# Shaping a minibinder against a Lachnospiraceae AAA family ATPase

A protein surface that mixes oily and charged groups poses a chemical problem: a binder must cover the nonpolar parts without stripping water from polar groups it cannot pair. The site considered here is such a surface, on an AAA family ATPase from Lachnospiraceae. The sequence may represent just one domain.

Target: MDNKKQCIILIGPMGVGKTTISKKLAKQLGLPYIDCDGMRHKYYAQMSGYNKKYVRQLQKNNEALAYYQYMNPFELIYIEQILNQYPRGIFDFGAGHSVYDIKAHKDKMMILLRPYQYVYMLRYCGDKEESIQALSRRHRLPYGISSEFYNIINRLYIESNCNIRLAKYIVDTKGKTVQQVVDQIKRQLY

Starting binder, 63 residues: SLEELNRRIARMTKEEFVEFARRVAEEKKSPIYNLLPETVEAIEDPGDIELLKRIYMAVRAND

Modelled complex:
């Protein structure tokens, strides 16, 4: 509760521009950029019961619900570890790092994020179906997943209320430039 | 066998599953298994217990 003011956490579904916004914020504020999605495999590899081959099988077979459920406990443990390891910075959460199926997991994430003043949900807009449709358009898919897998799992993330409940601030990206979103976030800091 | 263990887990009450989870956490001493007893104990919805059992079975099958 003491010095979380130098921690800014961005959450939200895939495709809303979290990484671009996070990197610009980090540069403009002189804070470290924390690539939560990029670093995750190093941490997962140390966890009993995590199997990269099994994960790739679920992705290849488009078993998005099974993937999401299997990953939930690993993602929860990982986020706790990354928050403890980095005392300051812009935390660019992967889309799945803030969405959980079991209430007990949701509640634990609420407790973990409670001390942080600056938790921003980026979303396309407030209408879930409009957001799903807008974000379903292919531009570039994450490495190793199909458009079918992407669309199924991103719908799960958007339909969930997890991000709205965790966020202290909500930023709609529809109709805004990257700089306008960055400026909106910066006005609320401190 | 793993199949026999999974059948035993499926039959457990919540209280039995909490006790089992605590024993596994003490034996394994890893973050994934340390999380489990706390999670089971907090669950009120029977559907969430069944989901957590399925998740745990997948975790163990891949351990």
């Amino acid at each position: 509760m003491d010095n979380k003011k130098q921690c800014i956490i961005l959450i939200g579904p895939m495709g809303v521009g979290k990484t671009t916004i996070s990197k610009k914020l980090a540069k403009q504020l002189g804070l470290p950029y924390i690539d939560c999605d990029g670093m995750r495999h190093k941490y997962y590899a140390q966890m009993s019961g995590y199997n990269k081959k099994y994960v790739r099988q679920l992705q290849k077979n488009n078993e998005a619900l099974a993937y999401y459920q299997y990953m939930n406990p690993f993602e929860l443990i990982y986020i706790e570890q990354i928050l403890n390891q980095y005392p300051r910075g812009i935390f660019d959460f992967g889309a799945g790092h803030s969405v959980y199926d079991i209430k007990a997991h949701k509640d634990k994430m609420m407790i973990l994020l409670r001390p942080y003043q600056y938790v921003y949900m980026l979303r396309y807009c407030g209408d879930k179906e409009e957001s799903i449709q807008a974000l379903s358009r292919r531009h570039r898919l994450p490495y190793g997943i199909s458009s079918e897998f992407y669309n199924i799992i991103n719908r799960l993330y958007i339909e969930s209320n997890c991000n709205i409940r965790l966020a202290k601030y909500i930023v709609d990206t529809k109709g805004k430039t990257v700089q306008q979103v960055v400026d909106q976030i910066k006005r609320q800091l401190y | 066998s793993l199949e026999e263990l999974n059948r035993r887990i499926a039959r457990m009450t919540k209280e039995e599953f909490v006790e089992f989870a605590r024993r596994v956490a003490e034996e394994k001493k890893s973050p994934i298994y340390n999380l489990l007893p706390e999670t089971v104990e907090a669950i009120e919805d029977p559907g969430d217990i069944e989901l957590l059992k399925r998740i745990y079975m997948a975790v163990r099958a891949n351990d």

All structures and outcomes here come from comparing computed models, not from measurement.

The target's helices present Tyr70, Pro73, Phe74, Leu76 and Ile77, while its loops supply Ser48, Gly49, Asn51, Asp101 and Ile102. The binder approaches mainly with helices 3 and 4. Each mutant is built from and compared with the reference, meaning the best design so far. Substitutions always refer to the binder.

## Ile32Trp

Applied to the starting reference, Ile32Trp is predicted to disfavor binding strongly. The binder's Ile32, in helix 3, rests against target Ser48, Pro73, Phe74 and Ile77. Tryptophan keeps only Pro73, and binder Leu35 and Ala58 lose contacts too. The rigid indole ring seems too large for this spot, disturbing the surrounding fit. Isoleucine stays.

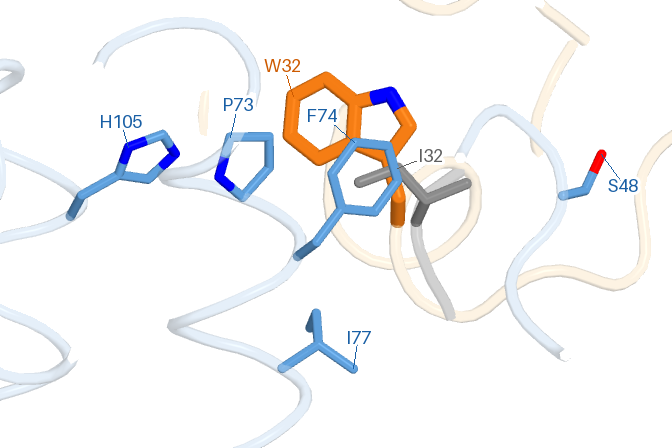
Ile32Trp near target Ser48, Pro73, Phe74 and Ile77, with the old side chain gray, the new one orange and target residues blue. Throughout, dashed lines are the polar contacts of just the one model drawn; the text goes by what most predictions agree on, which may be fewer bonds.

## Ile32Leu + Leu35Tyr + Val59Ala

Binding-wise, the Ile32Leu + Leu35Tyr + Val59Ala mutant is severely impaired in the prediction. In binder helix 3, Leu32 misses target Ser48, and Tyr35 gives up target Pro73 while gaining a hydrogen bond to target Glu80. In helix 4, the small Ala59 no longer reaches target Tyr70 or Phe74. Binder Asn62 also loses its hydrogen bond. One new polar contact apparently cannot repay these combined losses, and the set is dropped.

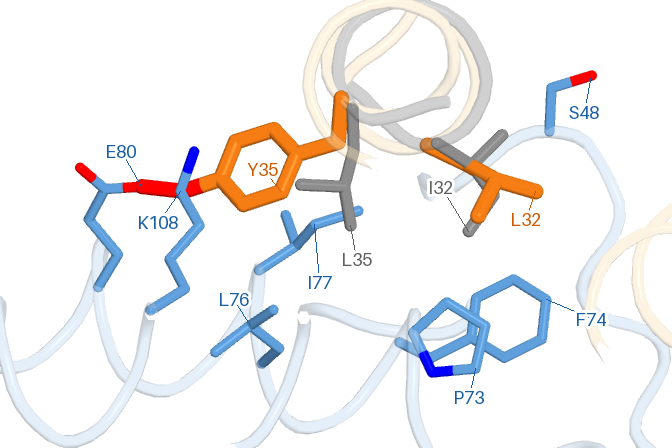
Ile32Leu and Leu35Tyr beside target Ser48, Pro73, Leu76, Ile77 and Glu80.

## Thr39Asn

Relative to the reference, Thr39Asn is expected to bind worse. The binder's Thr39, in helix 3, only grazes target Ala104 and His105, and asparagine grazes just Ala104. Yet binder Tyr33, Ile43 and Val59 each lose a contact, which suggests an indirect effect on how the binder sits. Threonine is retained.

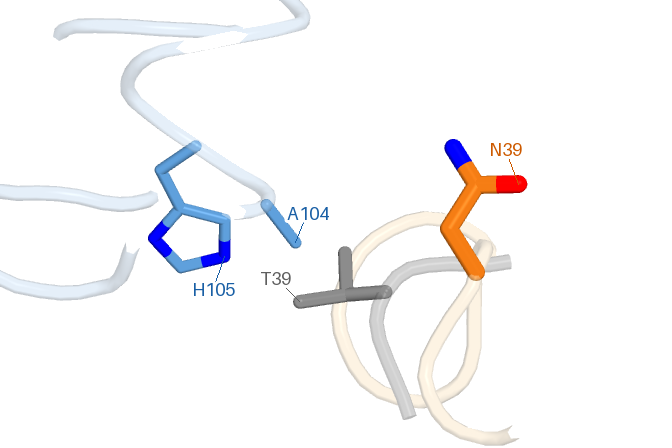
Thr39Asn next to target Ala104 and His105.

## Leu51Lys

Leu51Lys is predicted to favor binding. The binder's Leu51, in helix 4, lies against target Gln69, Asp101 and Ile102, placing a nonpolar group beside a carboxylate. Lysine lets go of Gln69, keeps the other two and forms a salt bridge with Asp101. It plausibly suits this border because its hydrocarbon stem can cover the isoleucine while its positive tip pairs with the acid. This mutant becomes the reference.

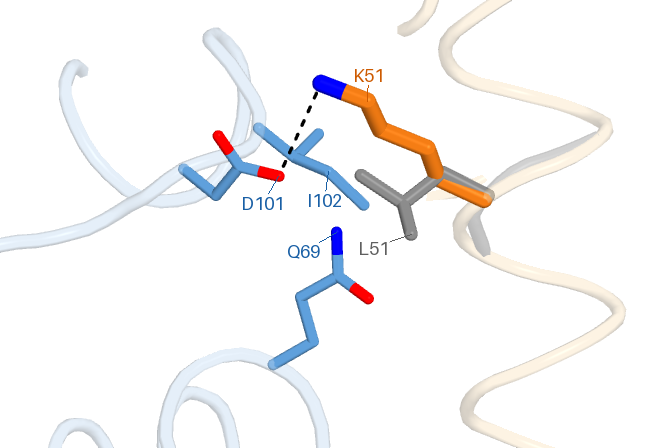
Leu51Lys with target Gln69, Asp101 and Ile102.

## Asp48Glu

The modelled binding of the Asp48Glu mutant is impaired. The binder's Asp48, in helix 4, touches target Ile102 and hydrogen-bonds to the backbone of target Lys103. Glutamate does both as well, so the contacts do not explain the result. A longer, more flexible side chain may cost more to hold in place. Aspartate stays.

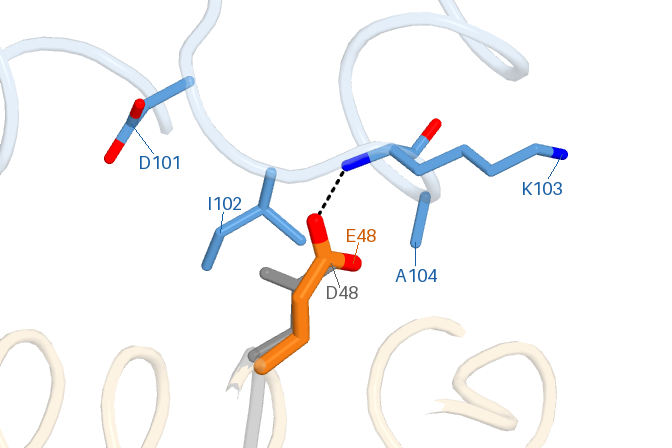
Asp48Glu alongside target Ile102 and Lys103.

## Tyr33Phe + Ile43Asp + Asp48Ser

Relative to the reference, Tyr33Phe + Ile43Asp + Asp48Ser is expected to bind far worse. In binder helix 3, Phe33 preserves tyrosine's contact with target Ser48. Binder loop residue 43, now acidic, trades target Ile102 for Ala104. The binder's new Ser48 scarcely reaches Ile102 and lacks the hydrogen bond to the target's Lys103 backbone. Binder Asp63 also loses touch with target Ser48. A loosened hold around Ile102 is a plausible cause, though no single substitution can be blamed. None is kept.

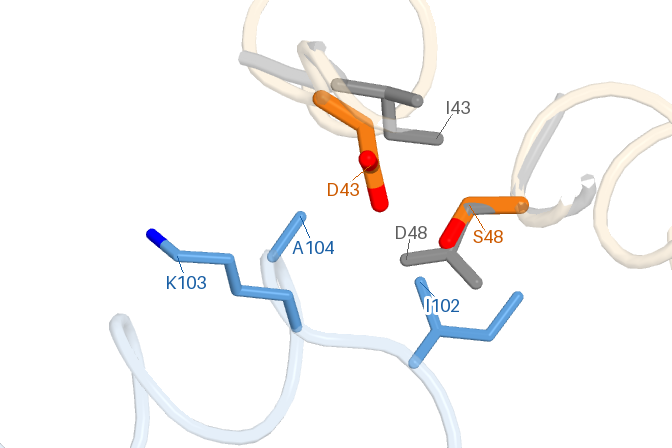
Ile43Asp and Asp48Ser facing target Ile102, Lys103 and Ala104.

## Ile43Val

Applied to the reference, Ile43Val is roughly binding-neutral in the model. One carbon shorter, this binder loop residue goes from resting on target Ile102 to merely brushing it and Ala104. That contact therefore seems to contribute little. With no clear gain, the reference is unchanged.

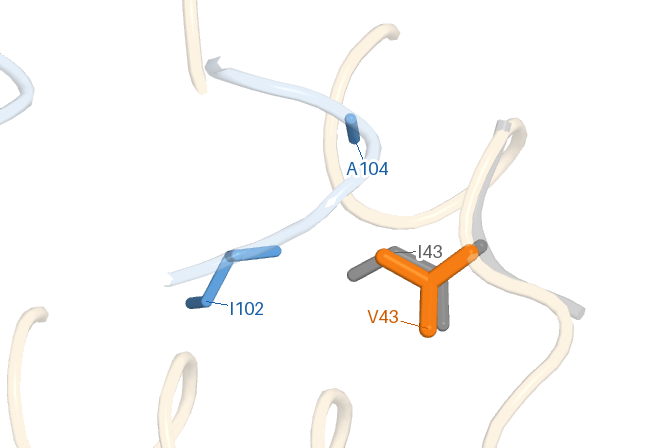
Ile43Val near target Ile102 and Ala104.

## Glu38Asp + Leu52Phe + Ile55Ala

Predicted binding is severely impaired for Glu38Asp + Leu52Phe + Ile55Ala. In the reference, Glu38 of binder helix 3 forms a salt bridge with target Lys108. In helix 4, Leu52 covers target Ile102, and Ile55 meets target Gln69 and Pro73. The mutant yields no reliable bound arrangement, so its contacts cannot be read. Shortening the acid, enlarging one hydrophobe and trimming another could each contribute. All three are discarded.

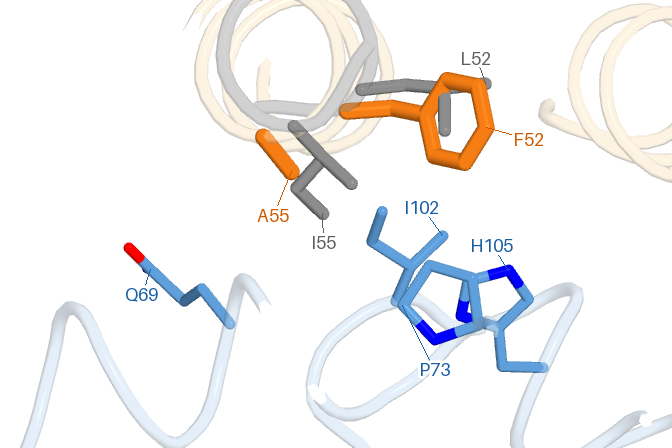
Ile55Ala and Leu52Phe with target Gln69, Pro73, Ile102 and His105.

## Ile32Leu

Relative to the reference, Ile32Leu alone is expected to bind worse. This helix 3 position keeps target Pro73, Phe74 and Ile77 but loses target Ser48, and binder Leu35 slips off Pro73. Leucine has the same volume as isoleucine but branches one carbon farther from the backbone. Together with the tryptophan result, this suggests that shape matters here beyond hydrophobicity. Ile32 remains.

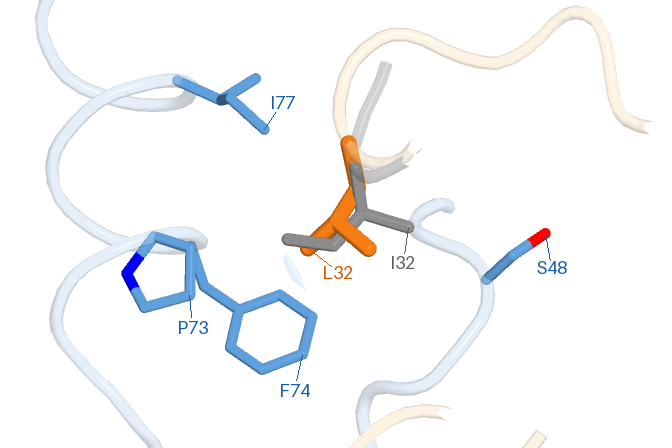
Ile32Leu among target Ser48, Pro73, Phe74 and Ile77.

## Asn62Gln

Asn62Gln is predicted to disfavor binding. Near the end of binder helix 4, Asn62 hydrogen-bonds to target Asn51 and nestles against it and target Tyr54. Glutamine makes no consistent contact, and the binder docks differently. The extra methylene may carry the amide past its partner, although the altered pose makes a local explanation uncertain. Asparagine stays.

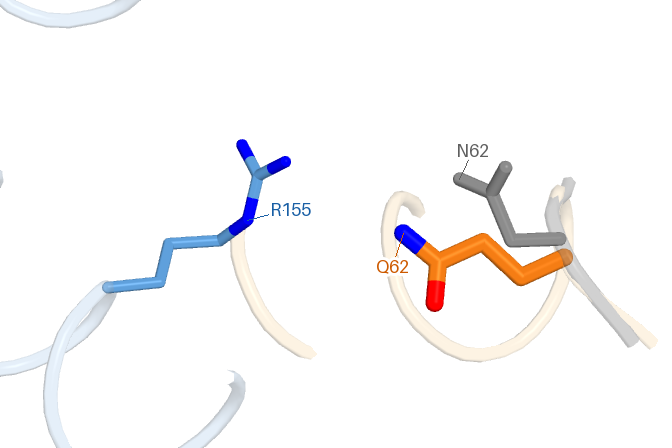
Asn62Gln with target Arg155, the old binder laid onto the new pose.

## Asp63Asn

Binding-wise, the Asp63Asn mutant is greatly impaired in the model. The binder's last residue, Asp63, lies against the target's Ser48–Gly49 loop and hydrogen-bonds to the Gly49 backbone. With asparagine, the binder adopts another pose, where this residue only skims target Glu148. Since the two side chains are similar in size, the carboxylate's charge or its ability to accept hydrogen bonds probably matters. Aspartate is retained.

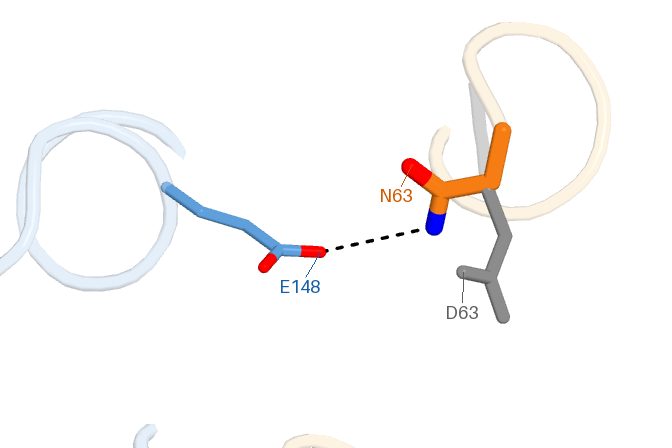
Asp63Asn near target Glu148, with the old binder superimposed on the new pose.

## Ile43Met + Asp48Asn + Val59Asn

Relative to the reference, Ile43Met + Asp48Asn + Val59Asn is expected to bind much worse. No trustworthy pose emerges. The set alters the binder loop residue touching target Ile102 and neutralizes the helix 4 acid that bonds to the target's Lys103 backbone. It also puts a polar amide where valine, farther along that helix, met target Tyr70 and Phe74. These effects cannot be separated, and the set is dropped.

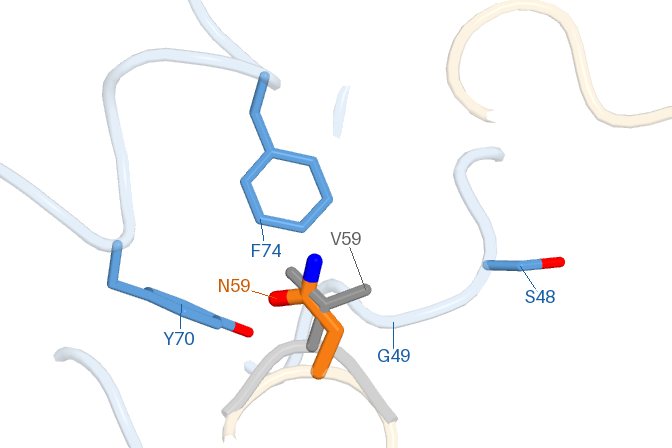
Val59Asn near target Gly49, Tyr70 and Phe74, with the mutant laid onto the earlier design's pose.

## Ser30Arg

Applied to the reference, Ser30Arg is computed to disfavor binding. Ser30, in the binder loop before helix 3, has only a glancing contact with target Ser48. Arginine forms a salt bridge with target Glu148, but in a different binding pose. The new ion pair apparently does not make up for leaving the original arrangement, so serine stays.

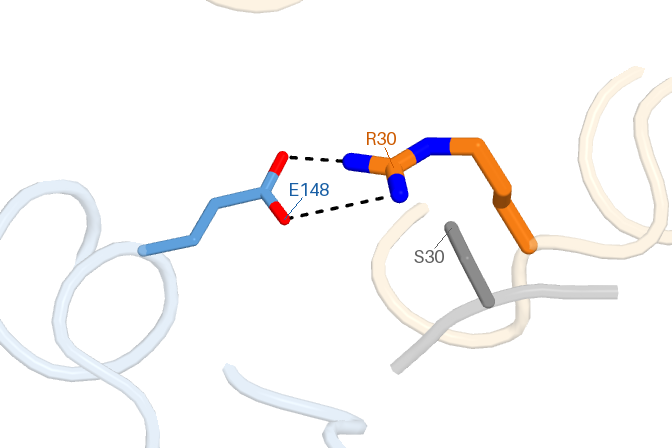
Ser30Arg and target Glu148, with the old binder overlaid on the new pose.

## Val18Leu + Phe20Tyr + Ile49Leu

Predicted binding is improved for Val18Leu + Phe20Tyr + Ile49Leu. Binder positions 18 and 20 lie in helix 2 and position 49 in helix 4, and none makes lasting contact with the target before or after. Elsewhere, binder Tyr56 gains contact with target Pro73, while binder Ile43 leaves target Ile102. The substitutions may adjust how the binder's helices settle together, but none can be credited individually. This mutant, which still carries Lys51, becomes the reference.

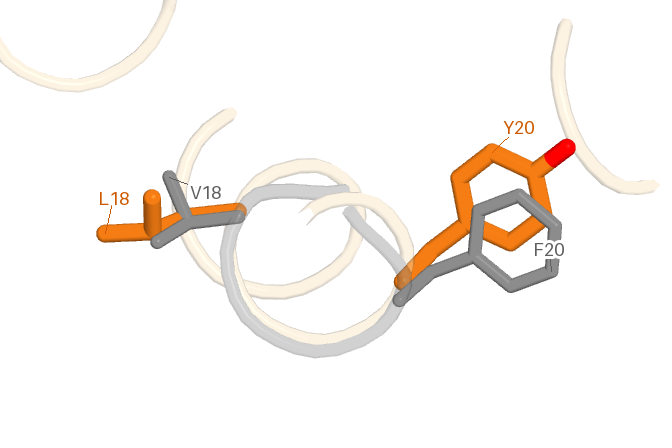
Val18Leu and Phe20Tyr, with no target residue close enough to be drawn.

## Ile43Leu + Lys51Arg + Leu52Pro

Relative to the reference, Ile43Leu + Lys51Arg + Leu52Pro is expected to bind far worse. Binder loop residue 43 loses its faint contact with target Ala104. In helix 4, Arg51 preserves the salt bridge to target Asp101, and Pro52 still touches target Ile102. However, binder Asp48 loses its hold on Ile102 and the Lys103 backbone, and binder Tyr56 leaves target Pro73. New contacts from binder Thr39 and Ile55 do not compensate. Proline lacks the backbone NH that a helix needs, so distortion is a reasonable but untested explanation. The set is discarded.

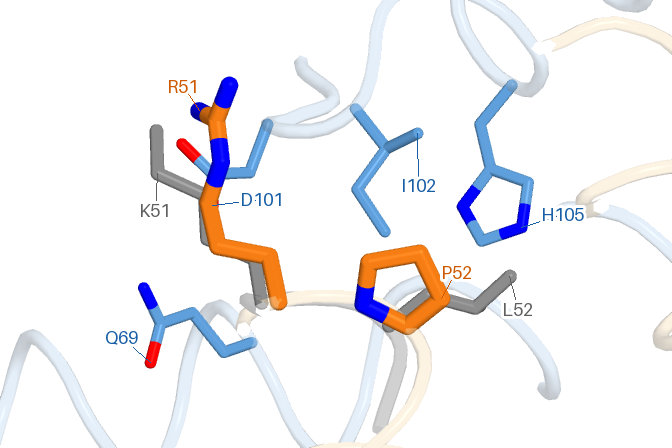
Lys51Arg and Leu52Pro beside target Asp101, Ile102 and His105.

## Lys51Gln + Leu52His + Ile55Phe

Together, Lys51Gln + Leu52His + Ile55Phe are predicted to disfavor binding strongly. All three lie in binder helix 4. Gln51 exchanges the salt bridge with target Asp101 for a hydrogen bond to target Gln69, and His52 has only a weak hold on target Ile102. Phe55 leaves Gln69 and spreads over target Tyr70, Pro73 and Phe74, while binder Tyr56 and Val59 lose their contacts with those residues. The large ring may displace its neighbors rather than add coverage, though its share of the loss is unknown. The reference stands.

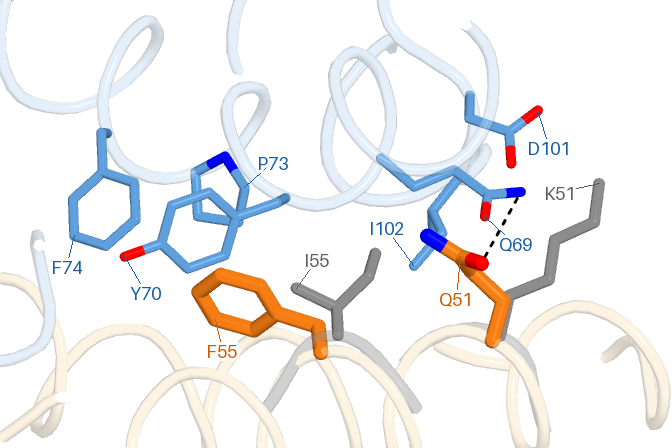
Lys51Gln and Ile55Phe with target Gln69, Tyr70, Pro73, Phe74, Asp101 and Ile102.

## The final design

The best design carries Val18Leu + Phe20Tyr + Ile49Leu + Leu51Lys. It is predicted to bind far better than the starting binder, and its interface is modelled with confidence.

Final binder: SLEELNRRIARMTKEEFLEYARRVAEEKKSPIYNLLPETVEAIEDPGDLEKLKRIYMAVRAND

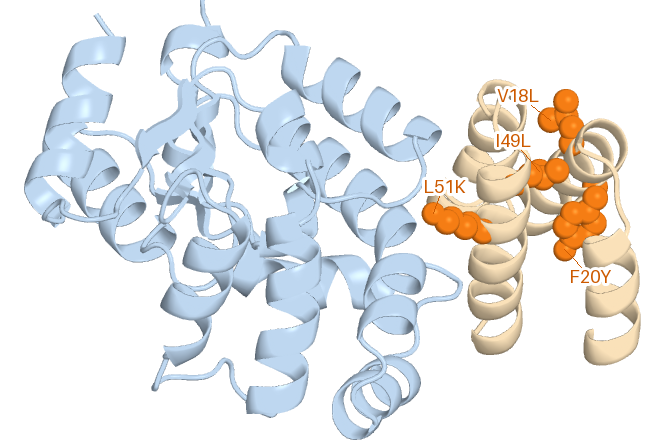
The whole final complex, with the target pale blue, the binder pale orange and side chains that differ from the start as orange spheres.

## What this target wants from a binder

The predictions favor closely fitted nonpolar side chains over the target's Tyr70, Pro73, Phe74, Leu76 and Ile77. Binder Pro31, Ile32, Leu35, Ile55, Tyr56, Ala58 and Val59 provide this cover, while Leu52 meets target Ile102. The evidence is clearest at position 32, where isoleucine outperforms both leucine and tryptophan. Most of the others were changed only in combination or not at all.

Around that patch, the models favor polar groups of the right charge and reach: binder Lys51 for target Asp101, Asp48 for the target's Lys103 backbone, Asn62 for target Asn51, and Asp63 for the target's Gly49 backbone. Binder Glu38 also pairs with target Lys108. Position 43 appears to tolerate a smaller hydrophobe, and conservative changes away from the interface can help.

The predictions argue against lengthening binder Asp48 or Asn62, neutralizing Asp63, placing asparagine at position 39, or adding a salt bridge at the cost of the established pose. More tentatively, they discourage proline within helix 4 and bulky rings that crowd out existing contacts.